The target is a DUF982 domain-containing protein from the Rhizobium/Agrobacterium group.

Target sequence: MQTPWTKPVVVAVGEPPVETTVATTQGASWALIEDWPIEEGPALLRALAMCTGVLERKNKPDEARSAFVEAAREAGVLVSA

Starting nanobody, numbered sequentially along its chain: EVQLLESGGGEVQPGGSLRLSCAASGFTFSSSWMSWYRQAPGKQREWVSIITKSGATEYAESVKGRFTISRDNAKNTLYLQMSSLRAEDTAVYYCAKFNVGKDPDGYYTFYQVWGQGTLVTVKP

Predicted structure:
């Protein structure tokens, strides 16, 4: 189930980078695994762990959104939050 | 069909070590992100560690410095080396594979495929 975040996050990802609106935990997980410009970083890996926790109903969607924003800041791709 | 078979669990004394293995089949292991989880009796399943397809790793704070995740892509095998084991590490340990997908209708899929688990018991 893809529950939308109340406020989406915009990131510049892909090759070439394209502004992409991320509004769900599943969309965030896709971006972190398939479109992210780095594969190392504590915020990246923590964000994926938080997204997994949302799908398992252990974390709130807003917690995954917050972790995703920090991962986007770490990777230098955050456009708006 | 994705299959994950954990092994290497057993009984160990406090301070001891164990190495868990997860034999994987039915997918391209070398291009997959993999993780370990554990579930203690009466508790929720919790994340332990993750390794990316390129080999980058991260750990839950409770195991950092004591556990090491690794992979052998030639053998399609994920490992968890556990050291300095404590009673609170007693749990069933699960290997998991991340599945992500994006369809043309804008739907994303994200879920994990789990193994059957292997029991680790740290004796009092």
């Amino acid at each position: 189930m893809q529950t939308p975040w109340t406020k989406p996050v915009v990131v510049a990802v892909g090759e070439p980078p394209v502004e992409t609106t991320v509004a769900t935990t599943q969309g965030a997980s896709w971006a972190l695994i398939e479109d992210w410009p780095i594969e190392e970083g504590p915020a990246l890996l923590r964000a994926l762990a938080m997204c997994t926790g949302v799908l398992e109903r252990k974390n709130k969607p807003d917690e995954a959104r917050s972790a995703f924003v920090e991962a986007a800041r770490e990777a230098g791709v955050l456009v708006s939050a | 069909e994705v299959q994950l078979l954990e092994s290497g669990g057993g009984e160990v004394q406090p301070g001891g070590s164990l190495r868990l293995s997860c034999a994987a089949s039915g997918f391209t292991f070398s291009s997959s992100w993999m993780s370990w989880y554990r579930q203690a009796p009466g508790k929720q399943r919790e994340w332990v560690s993750i390794i990316t397809k390129s080999g980058a790793t991260e750990y839950a704070e409770s195991v950092k410095g004591r556990f090491t995740i690794s992979r052998d892509n030639a053998k399609n095998t994920l490992y968890l080396q556990m050291s300095s084991l404590r009673a609170e590490d007693t749990a069933v340990y699960y290997c998991a594979k991340f599945n992500v997908g994006k369809d043309p209708d804008g739907y994303y899929t994200f879920y994990q495929v789990w193994g059957q688990g292997t029991l680790v018991t740290v004796k009092p």

All structures and binding effects here are computed predictions rather than lab measurements.

## Round 1: T57Y/E58L

Could T57Y/E58L boost the binder's affinity for the target? Yes, predicted binding improves, and this variant becomes the working design.

In the binder's CDR2 loop, E58 rests against target L45 and forms a salt bridge with target R46. Leucine gives up the bridge but packs against both residues, plausibly using the nonpolar stem of the arginine. Position 57 only grazes target L45 before and after, though the replacements arrive together and neither can claim the gain alone.

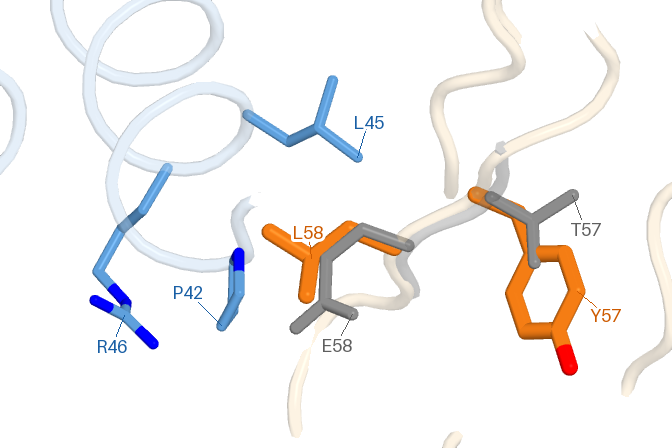
E58L and T57Y near target P42, L45 and R46, with old side chains gray, new ones orange and target residues blue. Each close-up shows one of several predicted models, with close polar atoms joined by dashes; only those that persist from model to model count as bonds in the text.

## Round 2: A56H/V100W

Is A56H/V100W worse at binding than the working design? Yes, it is predicted to be far worse.

Binder A56 touches target E40, while V100, in CDR3, nestles against the target's helical S29, W30, I33 and E34. The variant has no reliable modelled pose, so crowding by the larger rings is only a guess.

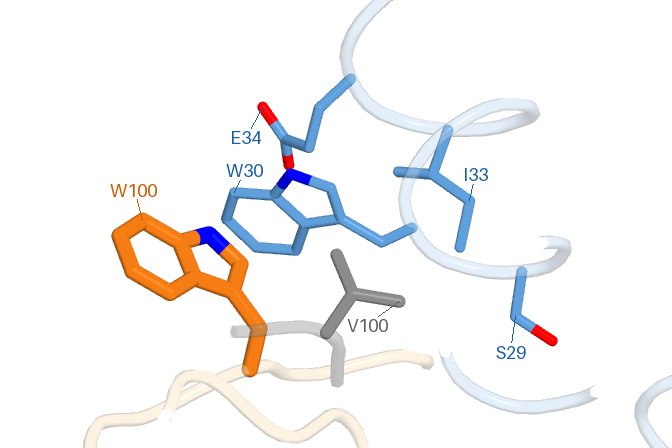
V100W beside target S29, W30, I33 and E34.

## Round 3: V100F/Y108D

Does V100F/Y108D gain or lose affinity? It loses a great deal of predicted affinity.

Binder Y108, also in CDR3, lies against target Q26, G27 and W30 and makes a backbone hydrogen bond with target Q2. This variant removes that ring while enlarging V100. It cannot be placed with confidence, and either replacement could be responsible.

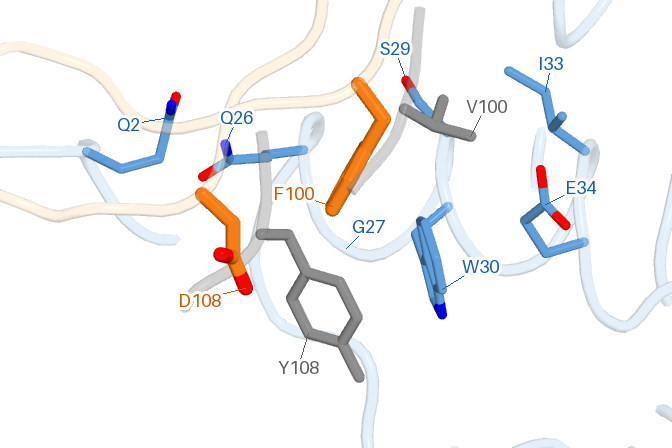
V100F and Y108D among target Q2, Q26, W30 and I33.

## Round 4: K53H

Would K53H disrupt binding? Yes, severely, according to the prediction.

Binder K53, in CDR2, leans on E39 in a target loop. No dependable pose emerges for histidine, but a shorter, mostly neutral side chain is probably a poorer partner for that acidic residue.

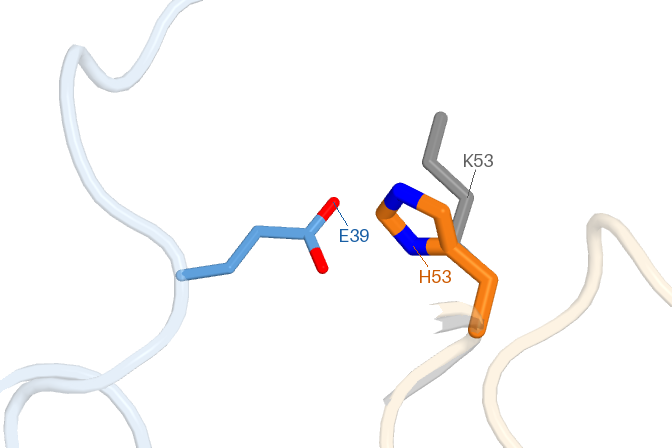
K53H, laid onto the earlier design's pose, near target E39.

## Round 5: Y57I/L58I

Could Y57I/L58I strengthen binding? No, predicted binding falls sharply.

Binder position 57 still hardly reaches target L45. At 58, isoleucine keeps target L45 but loses R46. Branching closer to the backbone may fit this spot less well, although the pair does not isolate that effect.

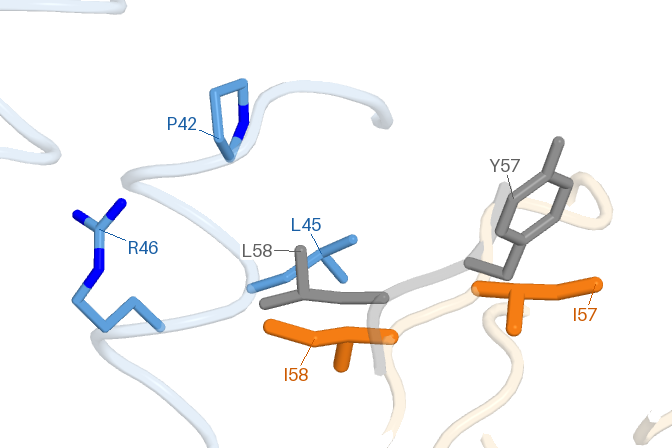
L58I and Y57I beside target P42, L45 and R46.

## Round 6: Y108S/F110H

Is Y108S/F110H a weaker binder than the working design? Yes, it is computed to be much weaker.

In CDR3, binder F110 sits among target Q26, S29, L48, C51, T52 and L55, a partly hydrophobic helical surface. Making it polar while stripping the ring from Y108 probably sacrifices packing, but the new contacts are too uncertain to describe.

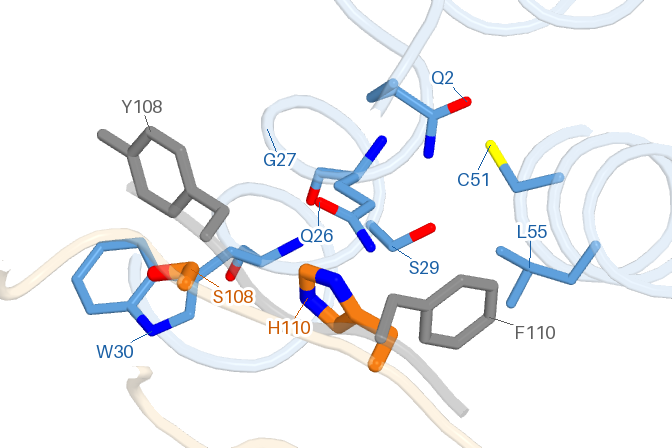
F110H and Y108S near target Q26, W30, C51 and L55.

## Round 7: A56V/L58S

Which way does affinity move with A56V/L58S? It drops steeply in the prediction.

Valine adds bulk where binder A56 meets target E40, and serine removes the hydrocarbon that binder L58 lays against target L45 and R46. Either could hurt, and there is no trustworthy pose to help decide.

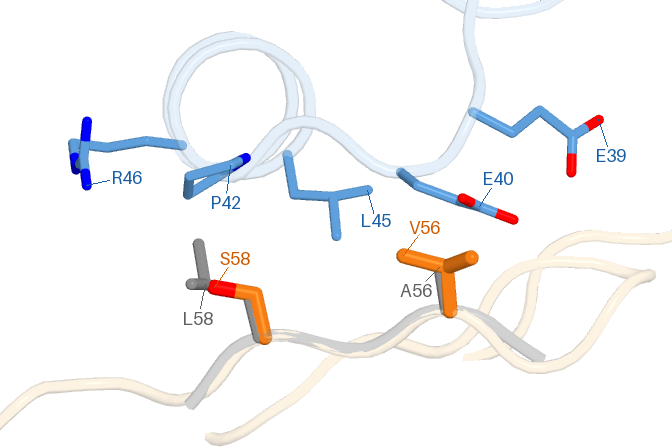
A56V and L58S, laid onto the earlier design's pose, near target E40, L45 and R46.

## Round 8: K53R

Would K53R disturb binding to the target? No, it enhances predicted binding and joins the working design.

Lysine merely rests against target E39. Arginine forms salt bridges with target E34 and E39 and hydrogen bonds to the backbone of target I33. Since the charge is unchanged, the gain likely comes from arginine's reach and its broad guanidinium group, which can engage several partners at once.

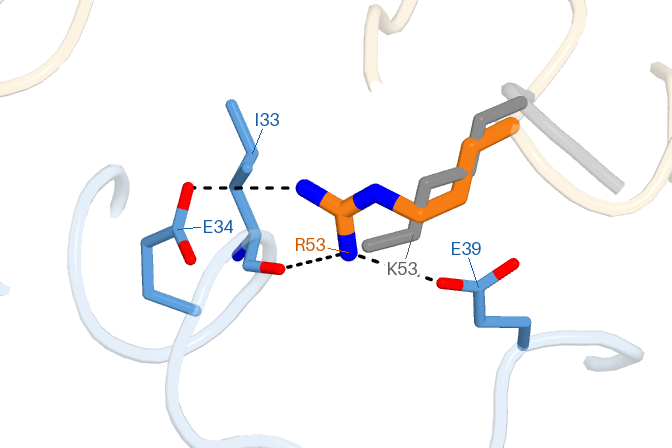
K53R with target I33, E34 and E39.

## Round 9: Y57I/V100A

Could Y57I/V100A raise affinity? No, it is expected to reduce it.

Binder position 57 stays at the fringe of target L45. Alanine at 100 retains target W30 but lets go of S29, I33 and E34, suggesting it is too small for the space. Among other shifts, binder R45 loses its salt bridge with target E56, and binder F98 loses touch with target I33.

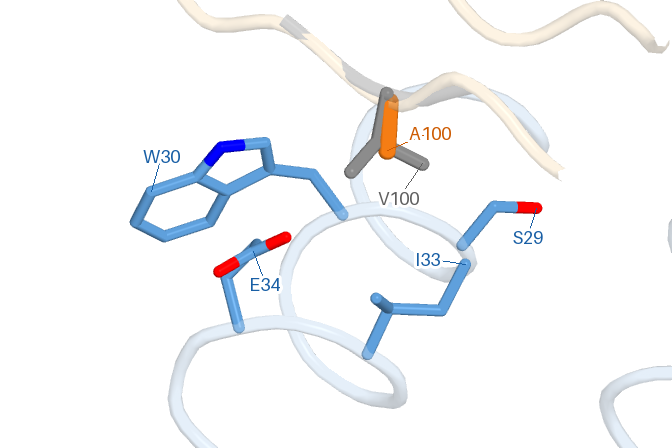
V100A beside target S29, W30, I33 and E34.

## Round 10: A56E

Does A56E bind less well than the working design? Yes, its modelled binding is worse.

Like alanine, the glutamate touches target E40, but it brings a negative charge close to that residue's own. Repulsion is the likely cost.

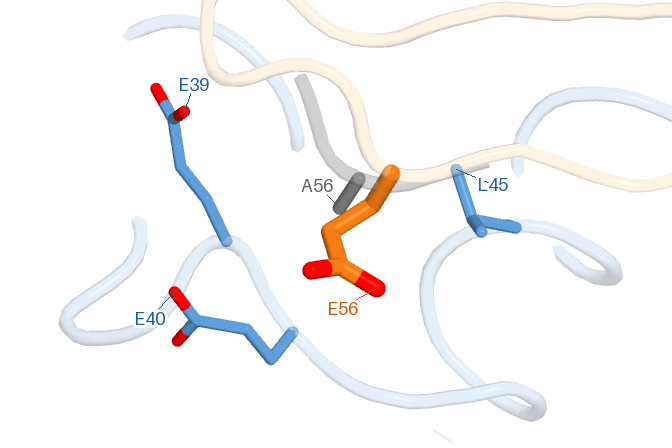
A56E near target E39, E40 and L45.

## Round 11: Y108D

Is affinity gained or lost with Y108D? It is lost, the prediction says.

Aspartate keeps tyrosine's contacts with target Q26 and G27, and makes a backbone hydrogen bond to target Q2 that the current working design's model lacks. However, both this position and binder K102 lose contact with target W30. A short, charged side chain seems a poor substitute for a ring beside tryptophan.

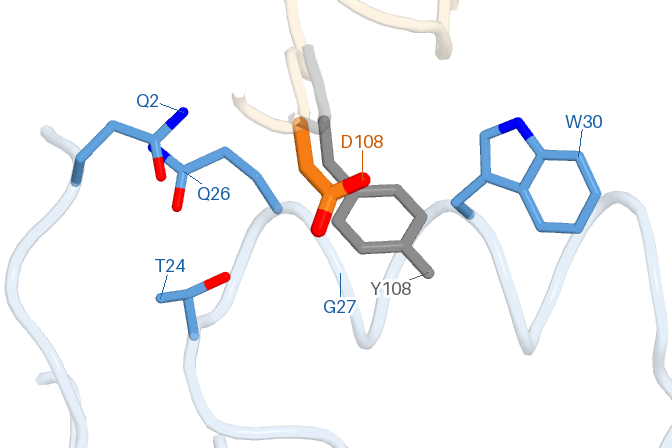
Y108D among target Q2, Q26, G27 and W30.

## Round 12: W33Y/Q112L

Would W33Y/Q112L undermine binding? No, computed binding improves, and both replacements enter the working design.

In CDR1, binder W33 touches target I33, E39, L44, L45 and L48; the smaller tyrosine keeps only I33 and L48. Target L48 also gains binder I50 as a neighbor and loses binder F110. In CDR3, Q112 scarcely reaches target T52, whereas leucine settles against it, perhaps favoring the threonine's methyl group. Either replacement, or both, could supply the gain.

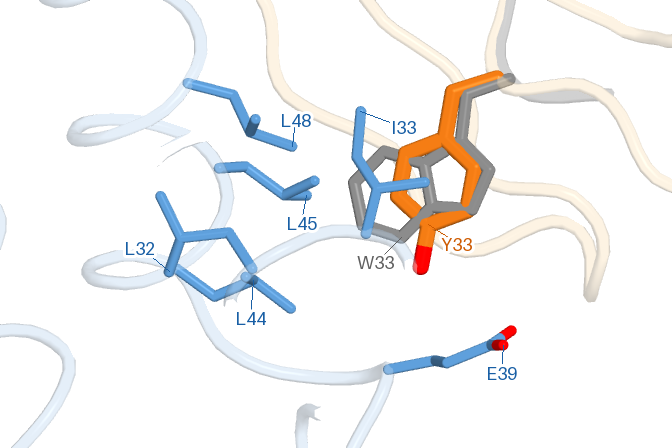
W33Y near target I33, E39, L44, L45 and L48.

## Round 13: R53M/L112N

Could R53M/L112N tighten binding? No, predicted binding is far weaker.

Methionine cannot make binder R53's salt bridges with target E34 and E39, and asparagine puts a polar group where binder L112 meets target T52. Both are plausible costs, though the variant has no credible pose to inspect.

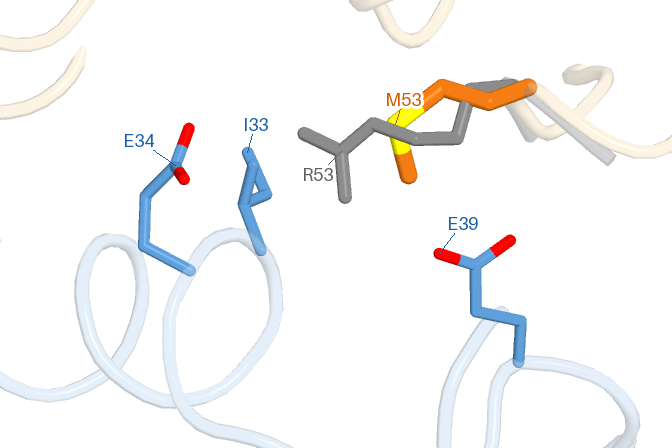
R53M, laid onto the earlier design's pose, with target I33, E34 and E39.

## Round 14: V100F/F110L

Is V100F/F110L worse than the working design? Yes, predicted binding is worse by a wide margin.

The pair adds a ring where binder V100 meets target S29, W30 and I33, and removes one beside target C51, T52 and L55. The resulting pose is uncertain. Every variant with an aromatic residue at 100 has fared badly, hinting at limited room, but each carries a second replacement.

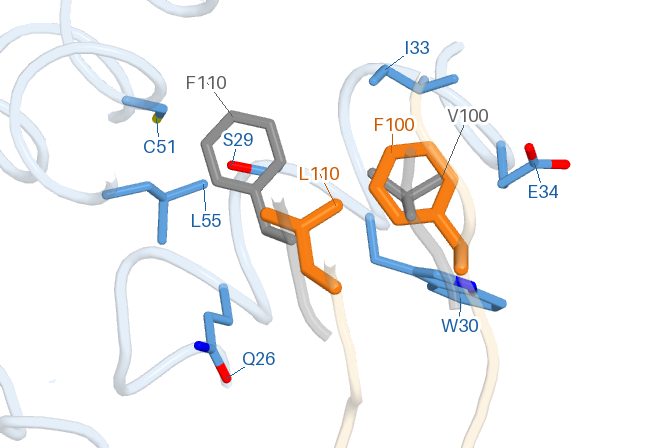
F110L and V100F among target S29, W30, I33, C51 and L55.

## Round 15: Y108S

Does Y108S add affinity or take it away? It takes away much of the predicted affinity.

Serine still touches target Q26 and W30, but loses tyrosine's contact with G27 and the backbone hydrogen bond to Q2. Aspartate has both in round 11 and suffers less, so these contacts may help seat the loop, although that comparison involves a different working design.

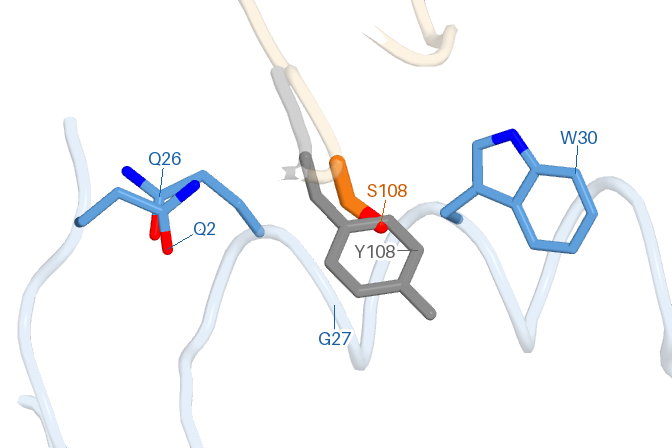
Y108S beside target Q2, Q26, G27 and W30.

## Round 16: S54Y/A56D

Would S54Y/A56D interfere with binding? Yes, modelled binding is badly disrupted.

In CDR2, binder S54 holds target E39 through backbone and side-chain hydrogen bonds. Tyrosine may be too large to preserve that arrangement, while aspartate at 56 could repel target E40. Without a reliable pose, both ideas remain inferences.

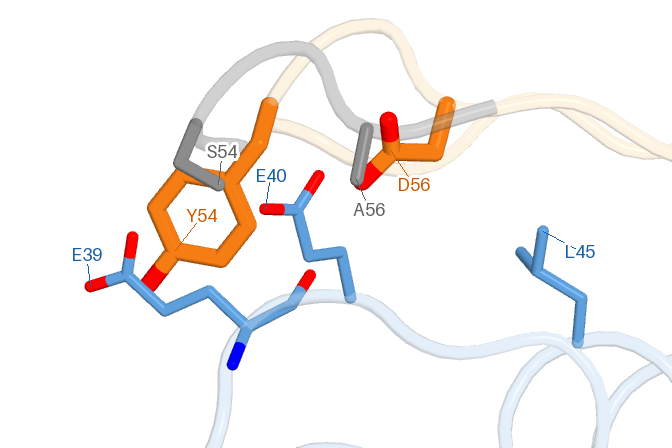
A56D and S54Y near target E39, E40 and L45.

## Round 17: S54R/Y108H

Could S54R/Y108H improve affinity? No, predicted affinity declines.

Arginine at 54 touches target E39 and keeps the backbone hydrogen bond, but loses serine's side-chain bond and forms no salt bridge in return. Histidine at 108 preserves tyrosine's contacts, though binder K102 parts from target W30. Either change may matter, and a nearby opposite charge evidently does not guarantee a salt bridge.

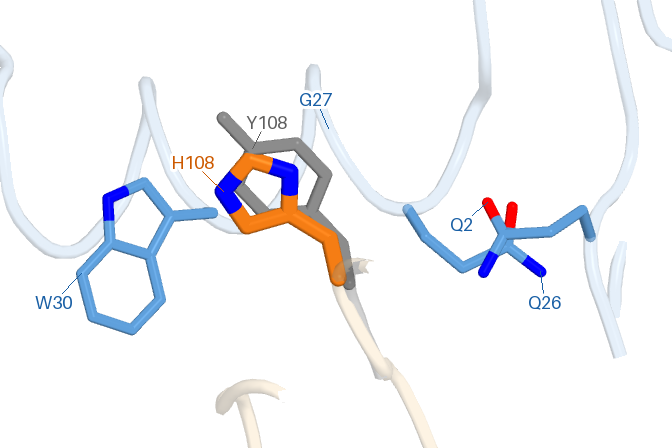
Y108H with target Q2, Q26, G27 and W30.

## Round 18: F110H

Is F110H a poorer binder than the working design? Yes, far poorer in the prediction.

Histidine keeps phenylalanine's contacts with target Q26, S29, C51, T52 and L55 and even adds a hydrogen bond to S29, so the contacts do not explain the drop. One possibility is that pulling a polar ring out of water costs more than the new bond repays.

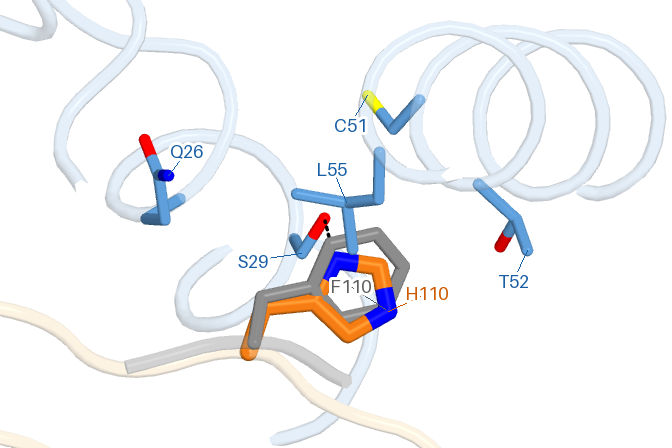
F110H among target Q26, S29, C51, T52 and L55.

## Round 19: T52K/L112Q

Does affinity rise or fall with T52K/L112Q? Computed affinity falls a long way.

The binder's own T52, in CDR2, only brushes target E39 and L45, and a long lysine may not fit there. Glutamine at 112 restores a residue that earlier made little contact with target T52. The variant cannot be positioned reliably, leaving the cause open.

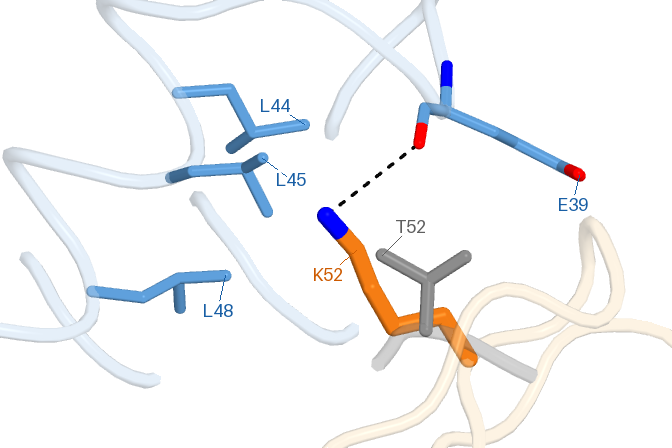
T52K near target E39, L44, L45 and L48.

## What this target wants

The best design overall comes from round 12 and carries W33Y/K53R/T57Y/E58L/Q112L. It is predicted to bind far better than the start, with moderate confidence in its modelled interface.

Final sequence: EVQLLESGGGEVQPGGSLRLSCAASGFTFSSSYMSWYRQAPGKQREWVSIITRSGAYLYAESVKGRFTISRDNAKNTLYLQMSSLRAEDTAVYYCAKFNVGKDPDGYYTFYLVWGQGTLVTVKP

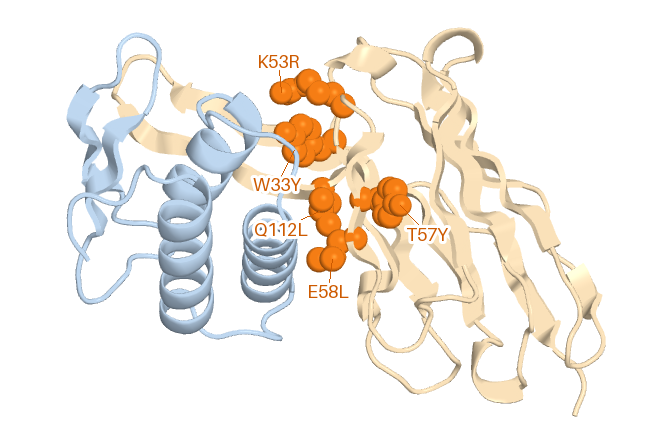
The whole final complex, with the target pale blue, the binder pale orange and side chains that differ from the start as orange spheres.

Along the target's helices, the predictions favor aromatic and nonpolar side chains of suitable size. The binder does best with phenylalanine at 110 against target C51, T52 and L55, tyrosine at 108 over target Q26, G27 and W30, and valine at 100 beside target W30 and I33. Binder Y33, L58 and L112 extend this packing, though each arrives as part of a pair. Binder Y37, R45, W47, I50 and F98 also make contacts but are never varied.

At the acidic patch of target E34, E39 and E40, the predictions favor arginine at binder position 53 for salt bridges, serine at 54 for hydrogen bonds and a small, neutral alanine at 56.

The clearest things to avoid are histidine at 53 or 110, glutamate at 56, and serine or aspartate at 108. Paired replacements also argue, less directly, against shrinking or enlarging V100 and against trading L58 for isoleucine or serine.